Antibody Fv Mutants against a Staphylococcus Phage Protein

The target is a phage protein from Staphylococcus, and the sequence shown may be only one domain of it.

Target sequence: MKNETLVIQIQDRRYFEETDELGRNYIGYSPDLSDEQIYEAARGFWSLNPSRVFQIDRIFVVYNDRIVLEANLTGLQRIHNGRYYFTGDIINNSEYVGKNIRLNKSQNRVNYIDTLELEDRIY

Starting antibody Fv, heavy chain (H:) and light chain (L:), each numbered sequentially from its first residue: VH: DVKLQESGGGLVQPGGSLKLSCAASGFLLNRYDMSWVRQTPEKRLEWVAYISTSGSFIYYPDTVKGRFTISRDNAKNTLYLQMNSLKEDTAMYYCARENLLSYYEDLPKVWGAGTTVTVSS VL: DIQMTQSPSSLSASLGGKVTITCKASQDVGYELAWYQHKPGKGPRLLIHYASKLYPGIPSRFSGSGSGRDYSFSISNLEPEDIATYYCLQPNDNQTFGGGTKLEIK

Structure prediction before any mutation:
């Protein structure tokens, strides 16, 4: 049963010294990214719980309390112990992209939030 | 040579204020998230502030929230910690550069030698 | 917040010997556990990250292991420069250090 939104909070753009498994040398957001670039920056190397994947009905990518991308979840790829990349389809013309979202401020970047409960936090 | 140098520590009365500085050399501060960590007299290490490269993301533990303010001046390559309403805050204060490591951890890797803050009457 | 319980608080051991330090997290930290060495007058030094991975340049006599909530750190072939205080760190969800272990060498 799909009843949760996966919320990925991304930070400022930072760079690795070497490329990662997706061919990226970066993580994080910058203001000039296309939707595909936001997706690529947000899709990977998270500590995800694969057993919760079946409950996820959408993905929000959030930067500085603003929803910058919405996607569907289509798959999950393991890279090493506890770290994953997701695959997904970007939602064009999202009614949510550009809106703000109230989240608890913490260093935790990955949140599973009840989809109905989350609606009350979007403004 | 990559180096961090803290300054601004000293003796301060309870309720007082103090501003710490951390000068970075050998790297551009605007490329890294930064943090402040303190060592108490009991030798415990405690994270006290975190700031992202742009300054858009700032985090504090509840013990200092509302009293401490982290800031950065990327043009001067300098990190700051404004400490107000001082109380049980006696410690050696370190600034640290956060590094992304090969297993995608974000860890304090480059540290200064520290500056001492003493709160007493 | 995640609590880190580090044991023991102090150790005394002989040169050439081996010591083991443990950290227990209040919840599963998924191998995201680091070990630091701290000497007076200097900032902490990263030794091990991701539970078991030596940071580049760190001697192989340092080692780490563990999973879930339970992590261990060992130093073999103790040398005089190993006199220090050692800390574990979990870096997620408001970084949290263990209480520290002071190592003395007889």
């Amino acid at each position: 049963m799909k009843n949760e939104t996966l919320v990925i909070q991304i930070q400022d753009r930072r760079y690795f010294e070497e490329t990662d498994e997706l061919g990226r040398n970066y993580i994080g957001y910058s203001p000039d990214l296309s939707d595909e670039q936001i997706y690529e920056a947000a899709r990977g190397f998270w500590s995800l719980n694969p057993s919760r994947v079946f409950q996820i009905d959408r993905i929000f990518v959030v930067y500085n309390d603003r929803i910058v991308l919405e996607a569907n979840l289509t798959g999950l790829q393991r890279i090493h112990n506890g770290r994953y990349y997701f695959t997904g389809d970007i939602i064009n013309n999202s009614e949510y992209v550009g809106k703000n979202i109230r989240l608890n401020k913490s260093q935790n970047r990955v949140n599973y939030i009840d989809t109905l409960e989350l609606e009350d936090r979007i403004y | 040579d990559v180096k961090l140098q803290e300054s601004g520590g000293g003796l301060v009365q309870p309720g007082g204020s103090l501003k710490l500085s951390c000068a970075a050399s050998g790297f551009l501060l605007n490329r890294y998230d930064m943090s402040w960590v303190r060592q108490t007299p009991e030798k415990r290490l405690e994270w006290v502030a975190y700031i992202s490269t742009s300054g858009s993301f700032i985090y504090y533990p509840d013990t200092v929230k509302g009293r401490f303010t982290i800031s950065r001046d990327n043009a001067k390559n300098t990190l700051y910690l404004q400490m107000n309403s001082l109380k049980e805050d006696t410690a050696m204060y370190y600034c640290a550069r956060e590094n992304l490591l090969s297993y995608y951890e974000d860890l304090p890797k480059v540290w200064g030698a520290g500056t001492t803050v003493t709160v007493s009457s | 917040d995640i609590q880190m319980t580090q044991s023991p608080s102090s150790l005394s051991a002989s040169l050439g010997g081996k010591v083991t330090i443990t950290c227990k997290a209040s919840q599963d930290v998924g191998y995201e556990l680091a070990w630091y060495q701290h000497k007076p007058g200097k900032g902490p030094r990263l030794l091990i990250h991701y539970a078991s991975k030596l940071y580049p340049g760190i001697p192989s006599r340092f080692s780490g292991s563990g999973s879930g909530r339970d992590y261990s750190f060992s130093i073999s072939n103790l040398e005089p420069e190993d006199i220090a205080t050692y800390y574990c760190l979990q870096p997620n969800d408001n970084q949290t250090f263990g209480g520290g272990t002071k190592l003395e060498i007889k």

No laboratory measurement stands behind what follows: the structures, the contacts and every effect on binding are computational predictions.

1. The first mutant is H:Arg31→Glu/H:Asp106→Val, and the baseline is the starting design. Arg31, in CDR-H1, only grazes the target's Arg14, while Asp106, in CDR-H3, forms a salt bridge with that same arginine. The calculation places the mutant level with the baseline, which is kept. Glu31 finds no lasting contact and Val106 merely brushes Arg14, but H:Asn99 and L:Tyr55 each gain a hydrogen bond to the target's Glu17. These new bonds may offset the lost salt bridge.

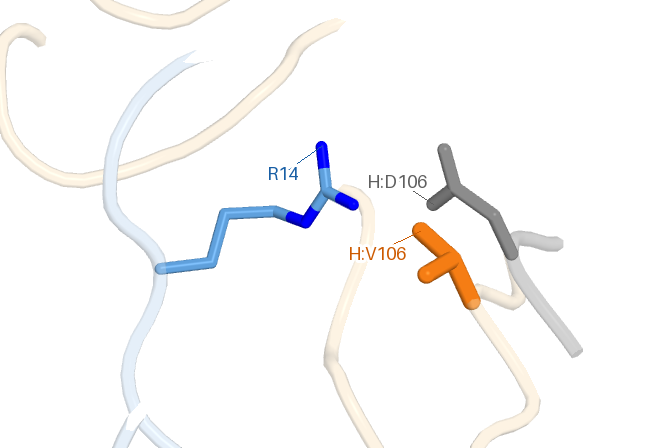
H:Asp106→Val beside the target's Arg14, with the old side chain in gray, the new one in orange and the target in blue. These views use one predicted model apiece and draw its polar contacts as dashes; the text follows the consensus of the predictions, so the two can differ.

2. L:Asn92→Tyr alters CDR-L3 at a residue that makes no lasting contact in the baseline. The change is favored by the calculation, and the mutant becomes the new baseline. Tyr92 now packs against the target's Asn108. Elsewhere, H:Tyr104 gains a hydrogen bond to Arg24 and packing on Ile27 and Gly44. A likely reason is that the large aromatic ring offers a contact surface that the smaller asparagine lacks.

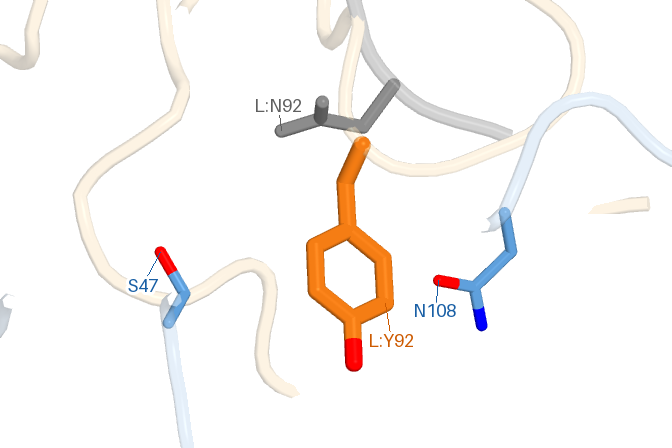
L:Asn92→Tyr, with the target's Ser47 and Asn108.

3. H:Asp33→Asn/H:Tyr104→Asp/H:Asp106→Glu changes three heavy-chain residues. In the baseline, Asp33 and Asp106 both form salt bridges with the target's Arg14. Tyr104 packs on Phe16, Ile27, Gly44 and Phe45 and hydrogen-bonds to Asp20 and Arg24. Predicted binding is about equal to the baseline's, so the baseline stands. Asn33 keeps only light contact with Arg14, Glu106 preserves its salt bridge, and Asp104 forms a new one with Arg83 while packing on Trp46 and Arg109. The added acid probably suits this arginine-rich surface well enough to make up for the missing ring.

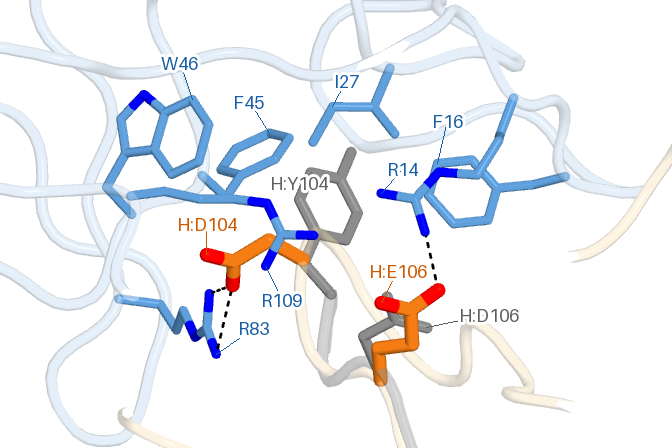
H:Tyr104→Asp and H:Asp106→Glu, with the target's Arg14, Phe16, Ile27, Phe45, Trp46, Arg83 and Arg109.

4. H:Ser52→Arg/H:Leu100→Val/H:Tyr104→Ser is next. Baseline Ser52, in CDR-H2, hydrogen-bonds to the target's Asp12; Leu100, in CDR-H3, packs on Arg14 and Phe16; and Tyr104 makes the broad contacts described above. The mutant scores far below the baseline and is set aside. The model does not settle on a trustworthy pose, so there are no new contacts to interpret. Losing the Tyr104 ring may contribute, but the trio cannot show which change does the harm.

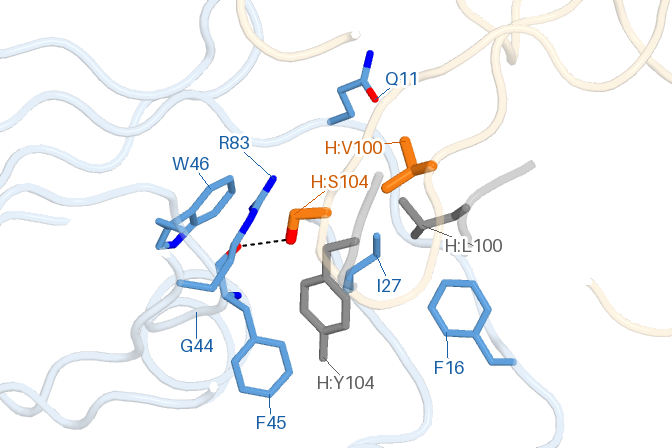
H:Tyr104→Ser and H:Leu100→Val, with the target's Gln11, Phe16, Ile27, Gly44, Phe45, Trp46 and Arg83.

5. L:Tyr92→Glu revisits the CDR-L3 position whose tyrosine packs on the target's Asn108. Predicted binding is weaker, and the tyrosine stays in the baseline. Glu92 makes no lasting contact. Since this is the only change, the drop belongs to it, and the likely cause is the loss of the aromatic surface.

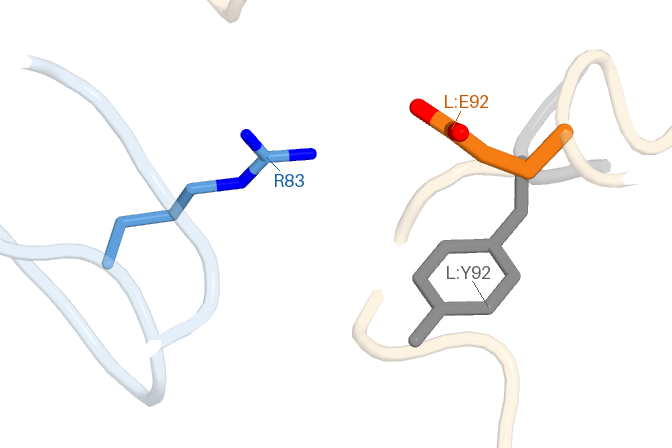
L:Tyr92→Glu near the target's Arg83, with the old binder laid onto the new pose.

6. H:Asn99→Thr is a single change in CDR-H3, where the asparagine lightly touches the target's Arg14. The mutant and the baseline come out about even, and the baseline is unchanged. Thr99 loses even that light touch. So slight a contact probably contributes little to the predicted binding.

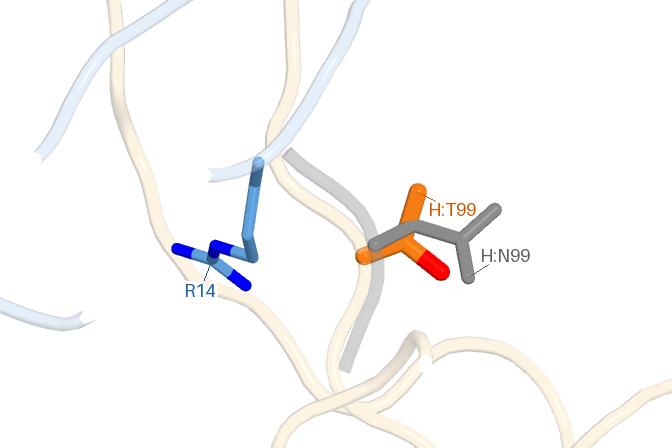
H:Asn99→Thr beside the target's Arg14.

7. H:Ser54→Asp/H:Asn99→Glu/L:Asp93→Asn spans both chains. Ser54, in CDR-H2, hydrogen-bonds to the target's Asp12 through both backbone and side chain. Asn99 has its light touch on Arg14. Asp93, in CDR-L3, hydrogen-bonds to Ser106 and to the backbone of Gln107 and Asn108, and packs on Asn108. This combination is disfavored by the calculation, and the baseline remains. Asp54 and Glu99 hold nothing lasting, Asn93 only brushes Asn108, and H:Ser52 also loses its bond to Asp12. Placing an acid at 54, near the acidic Asp12, probably brings repulsion, though the three effects cannot be separated.

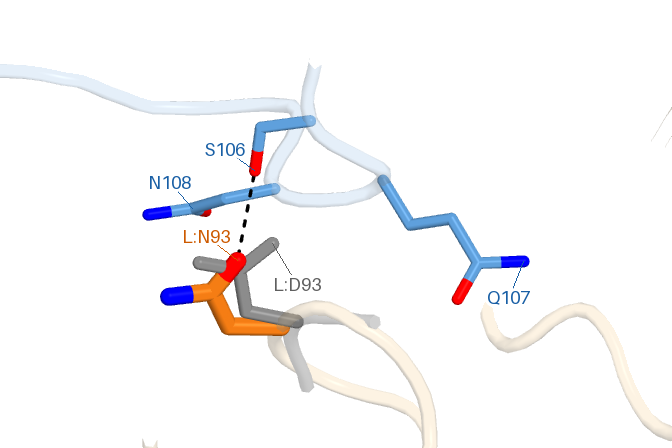
L:Asp93→Asn, with the target's Ser106, Gln107 and Asn108.

8. H:Asp106→Ile/L:Tyr31→Phe/L:Asp93→Glu replaces the Asp106 that is paired with the target's Arg14, a CDR-L1 tyrosine that packs on Asn81 and Gly82, and the Asp93 that binds Ser106 to Asn108. The mutant scores below the baseline, which is retained. Ile106 still packs on Arg14 but cannot form a salt bridge, Phe31 has no lasting contact, and Glu93 packs on Gln107 without the earlier hydrogen bonds. Lost polar pairing is a plausible cause, but no single change can be blamed.

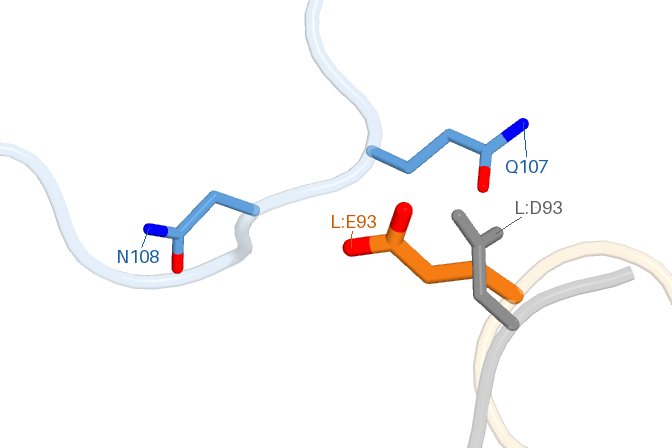
L:Asp93→Glu, with the target's Gln107 and Asn108 and the old binder laid onto the new pose.

9. H:Ser56→Thr/H:Leu100→Val/L:Lys53→Thr makes three modest substitutions. Ser56, in CDR-H2, brushes the target's Tyr63 and Asn64; Leu100 packs on Arg14 and Phe16; and Lys53, in CDR-L2, has no lasting contact. Predicted binding is stronger, and all three changes enter the baseline. Thr56 now packs on Asn64, Val100 touches Arg14, Phe16 and Ile27 only lightly, and Thr53 remains without contact. The slightly larger threonine at 56 may help, but the gain belongs to the set.

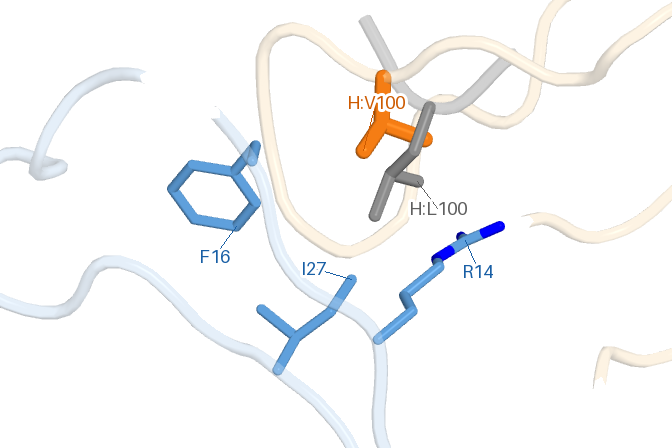
H:Leu100→Val, with the target's Arg14, Phe16 and Ile27.

10. H:Ser52→Pro/H:Tyr104→Ser/L:Glu32→Leu removes three contacts of the current baseline. Ser52 hydrogen-bonds to the target's Asp12, Tyr104 now packs on Phe45 and Trp46, and Glu32, in CDR-L1, hydrogen-bonds to Ser47 and forms a salt bridge with Arg83. The calculation strongly disfavors the mutant, and the baseline holds. Again no dependable pose emerges. Leucine cannot pair with Arg83 as glutamate does, which may matter, but the individual costs remain unknown.

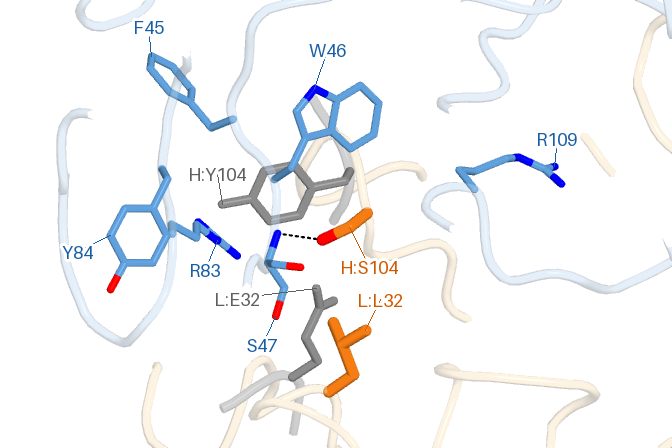
H:Tyr104→Ser and L:Glu32→Leu, with the target's Phe45, Trp46, Ser47, Arg83, Tyr84 and Arg109.

11. H:Thr53→Glu/H:Tyr104→Phe/H:Glu105→Gln follows. Thr53, in CDR-H2, hydrogen-bonds to the target's Asp12 through backbone and side chain, Tyr104 packs on Phe45 and Trp46, and Glu105 brushes Arg83. The result falls below the baseline, which does not change. Glu53 gains packing and a salt bridge with Arg14 but gives up Asp12, Phe104 adds Ile27 and Gly44 to its packing, and Gln105 still only brushes Arg83. H:Asp106 also loses a salt bridge with Arg109. The new contacts evidently do not compensate, perhaps because Glu53 brings negative charge near Asp12.

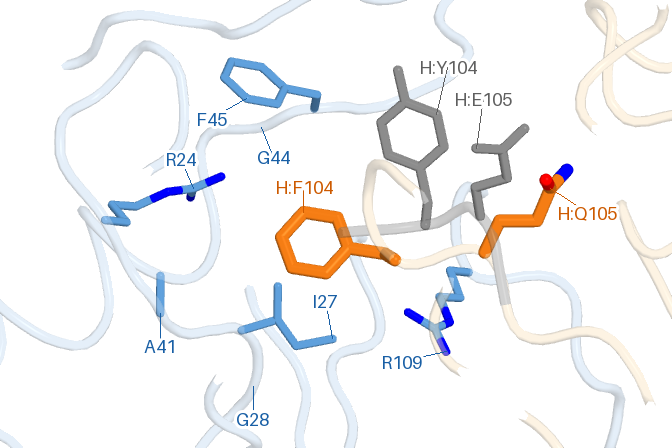
H:Tyr104→Phe and H:Glu105→Gln, with the target's Arg24, Ile27, Gly28, Ala41, Gly44, Phe45 and Arg109.

12. H:Arg31→Asp/H:Tyr104→Gly pairs a charge reversal with the loss of a whole side chain. Arg31 now packs on the target's Tyr15, and Tyr104 on Phe45 and Trp46. The calculation finds no real difference, so the baseline carries on. Asp31 lightly touches Arg14 and Tyr15, Gly104 makes a backbone hydrogen bond to Arg83, and H:Tyr59 gains a hydrogen bond to Gln11. Those two bonds may balance the missing ring.

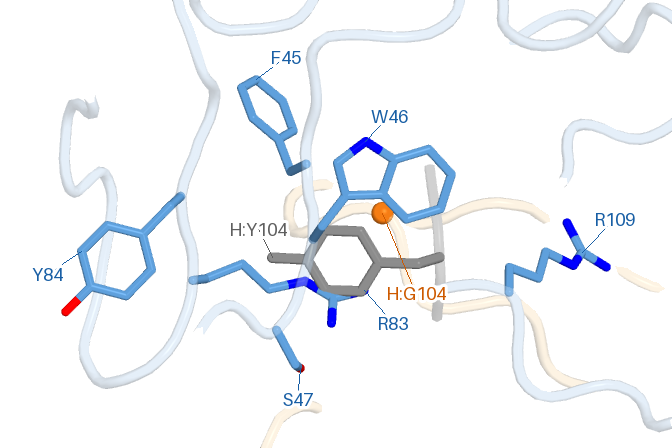
H:Tyr104→Gly, with the target's Phe45, Trp46, Ser47, Arg83, Tyr84 and Arg109.

13. H:Ser54→Ala trims the CDR-H2 serine that binds the target's Asp12 through backbone and side chain. This mutant scores above the baseline and replaces it. Ala54 keeps the backbone hydrogen bond and packs on Asp12; H:Thr56 gains a hydrogen bond to Asp12 as H:Thr53 loses its own. As a lone change, it earns the credit. The small, uncharged side chain seems to fit here without needing its own polar contact.

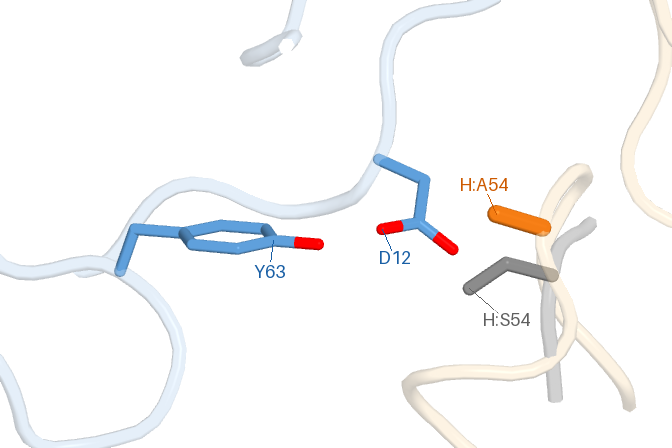
H:Ser54→Ala, with the target's Asp12 and Tyr63.

14. H:Arg31→Tyr/L:Ser52→Asp joins a CDR-H1 arginine packed on the target's Tyr15 with a CDR-L2 serine that has no lasting contact. The pair is favored by the calculation and becomes the baseline. Yet Tyr31 holds no lasting contact and Asp52 only brushes Asn81. H:Tyr50 gains a hydrogen bond to Gln11, while H:Ser52 and H:Ala54 lose theirs to Asp12 and H:Thr56 stops packing on Asn64. The contacts do not explain the improvement, nor do they show which change supplies it.

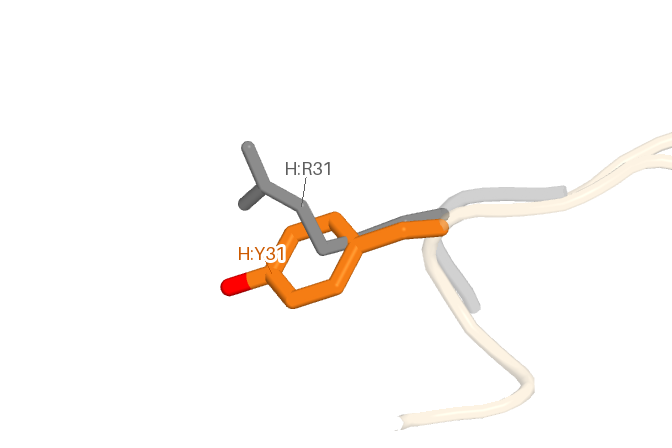
H:Arg31→Tyr, with the old binder laid onto the new pose and no target residue close enough to be drawn.

15. L:Asn94→Gly removes a CDR-L3 side chain that packs on the target's Ser106 and hydrogen-bonds to the backbone of Gln107. Predicted binding is weaker, and the baseline is kept. Gly94 only brushes Gln107, and H:Tyr104 no longer packs on Gln11. Glycine has no side chain to replace the lost contacts, which probably accounts for the decline.

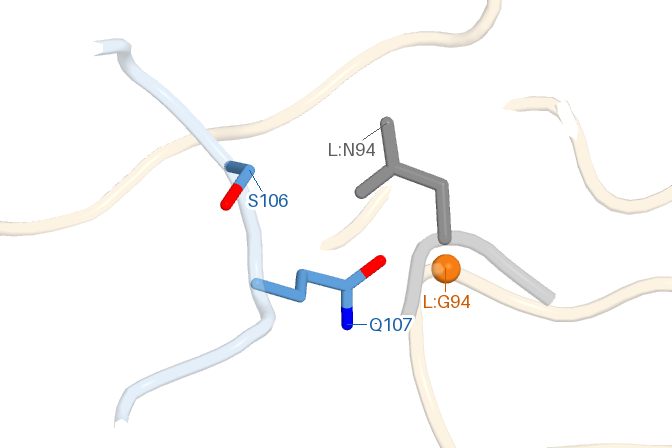
L:Asn94→Gly, with the target's Ser106 and Gln107.

The best design overall is therefore mutant 14, which scores far above the starting design and carries the accepted changes from mutants 2, 9, 13 and 14.

Final design: VH: DVKLQESGGGLVQPGGSLKLSCAASGFLLNYYDMSWVRQTPEKRLEWVAYISTAGTFIYYPDTVKGRFTISRDNAKNTLYLQMNSLKEDTAMYYCARENVLSYYEDLPKVWGAGTTVTVSS VL: DIQMTQSPSSLSASLGGKVTITCKASQDVGYELAWYQHKPGKGPRLLIHYADTLYPGIPSRFSGSGSGRDYSFSISNLEPEDIATYYCLQPYDNQTFGGGTKLEIK

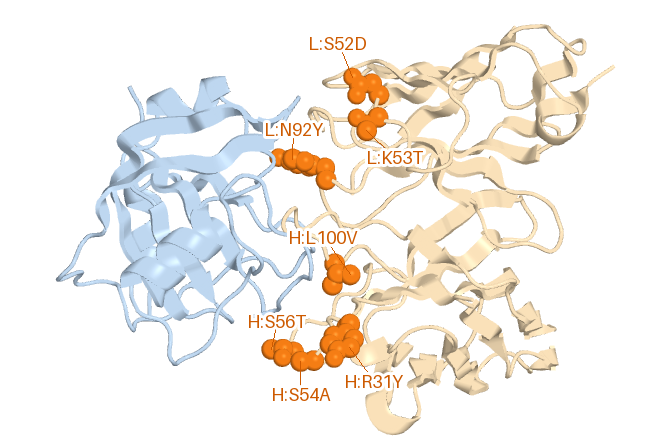
The whole final complex, with the target in pale blue, the binder in pale orange and the side chains that differ from the start as orange spheres.

The predictions favor a binder that answers this target's arginines with acids and its 105 to 109 loop with polar and aromatic side chains. In the final model, H:Asp33 pairs with Arg14, H:Asp106 with Arg109 and L:Glu32 with Arg83. Individual acids can be replaceable, however: mutants lacking the one at H:33 or H:106 sometimes match their baseline. On the light chain, L:Asn94 is the best-supported contact to keep, since glycine alone weakens the prediction. L:Asp93 binds the same loop, and both substitutes tried there appear in weaker mutants, though always with other changes. Tyrosine at L:92 is preferred to asparagine or glutamate, even though its packing on Asn108 is not among the lasting contacts of the final model.

Near Asp12, the calculation favors small, uncharged CDR-H2 side chains: alanine at H:54 is supported on its own, and threonine at H:56 as part of a set. Acids at H:53 and H:54 are best avoided, although each was tested only in company. H:Tyr104 packs on Gln11, Ile27, Trp46 and Arg109, but its value is unsettled: aspartate and glycine appear in mutants that hold level, serine in two that fail badly. Both of those also alter H:Ser52, so changing the two together is the clearest combination to avoid.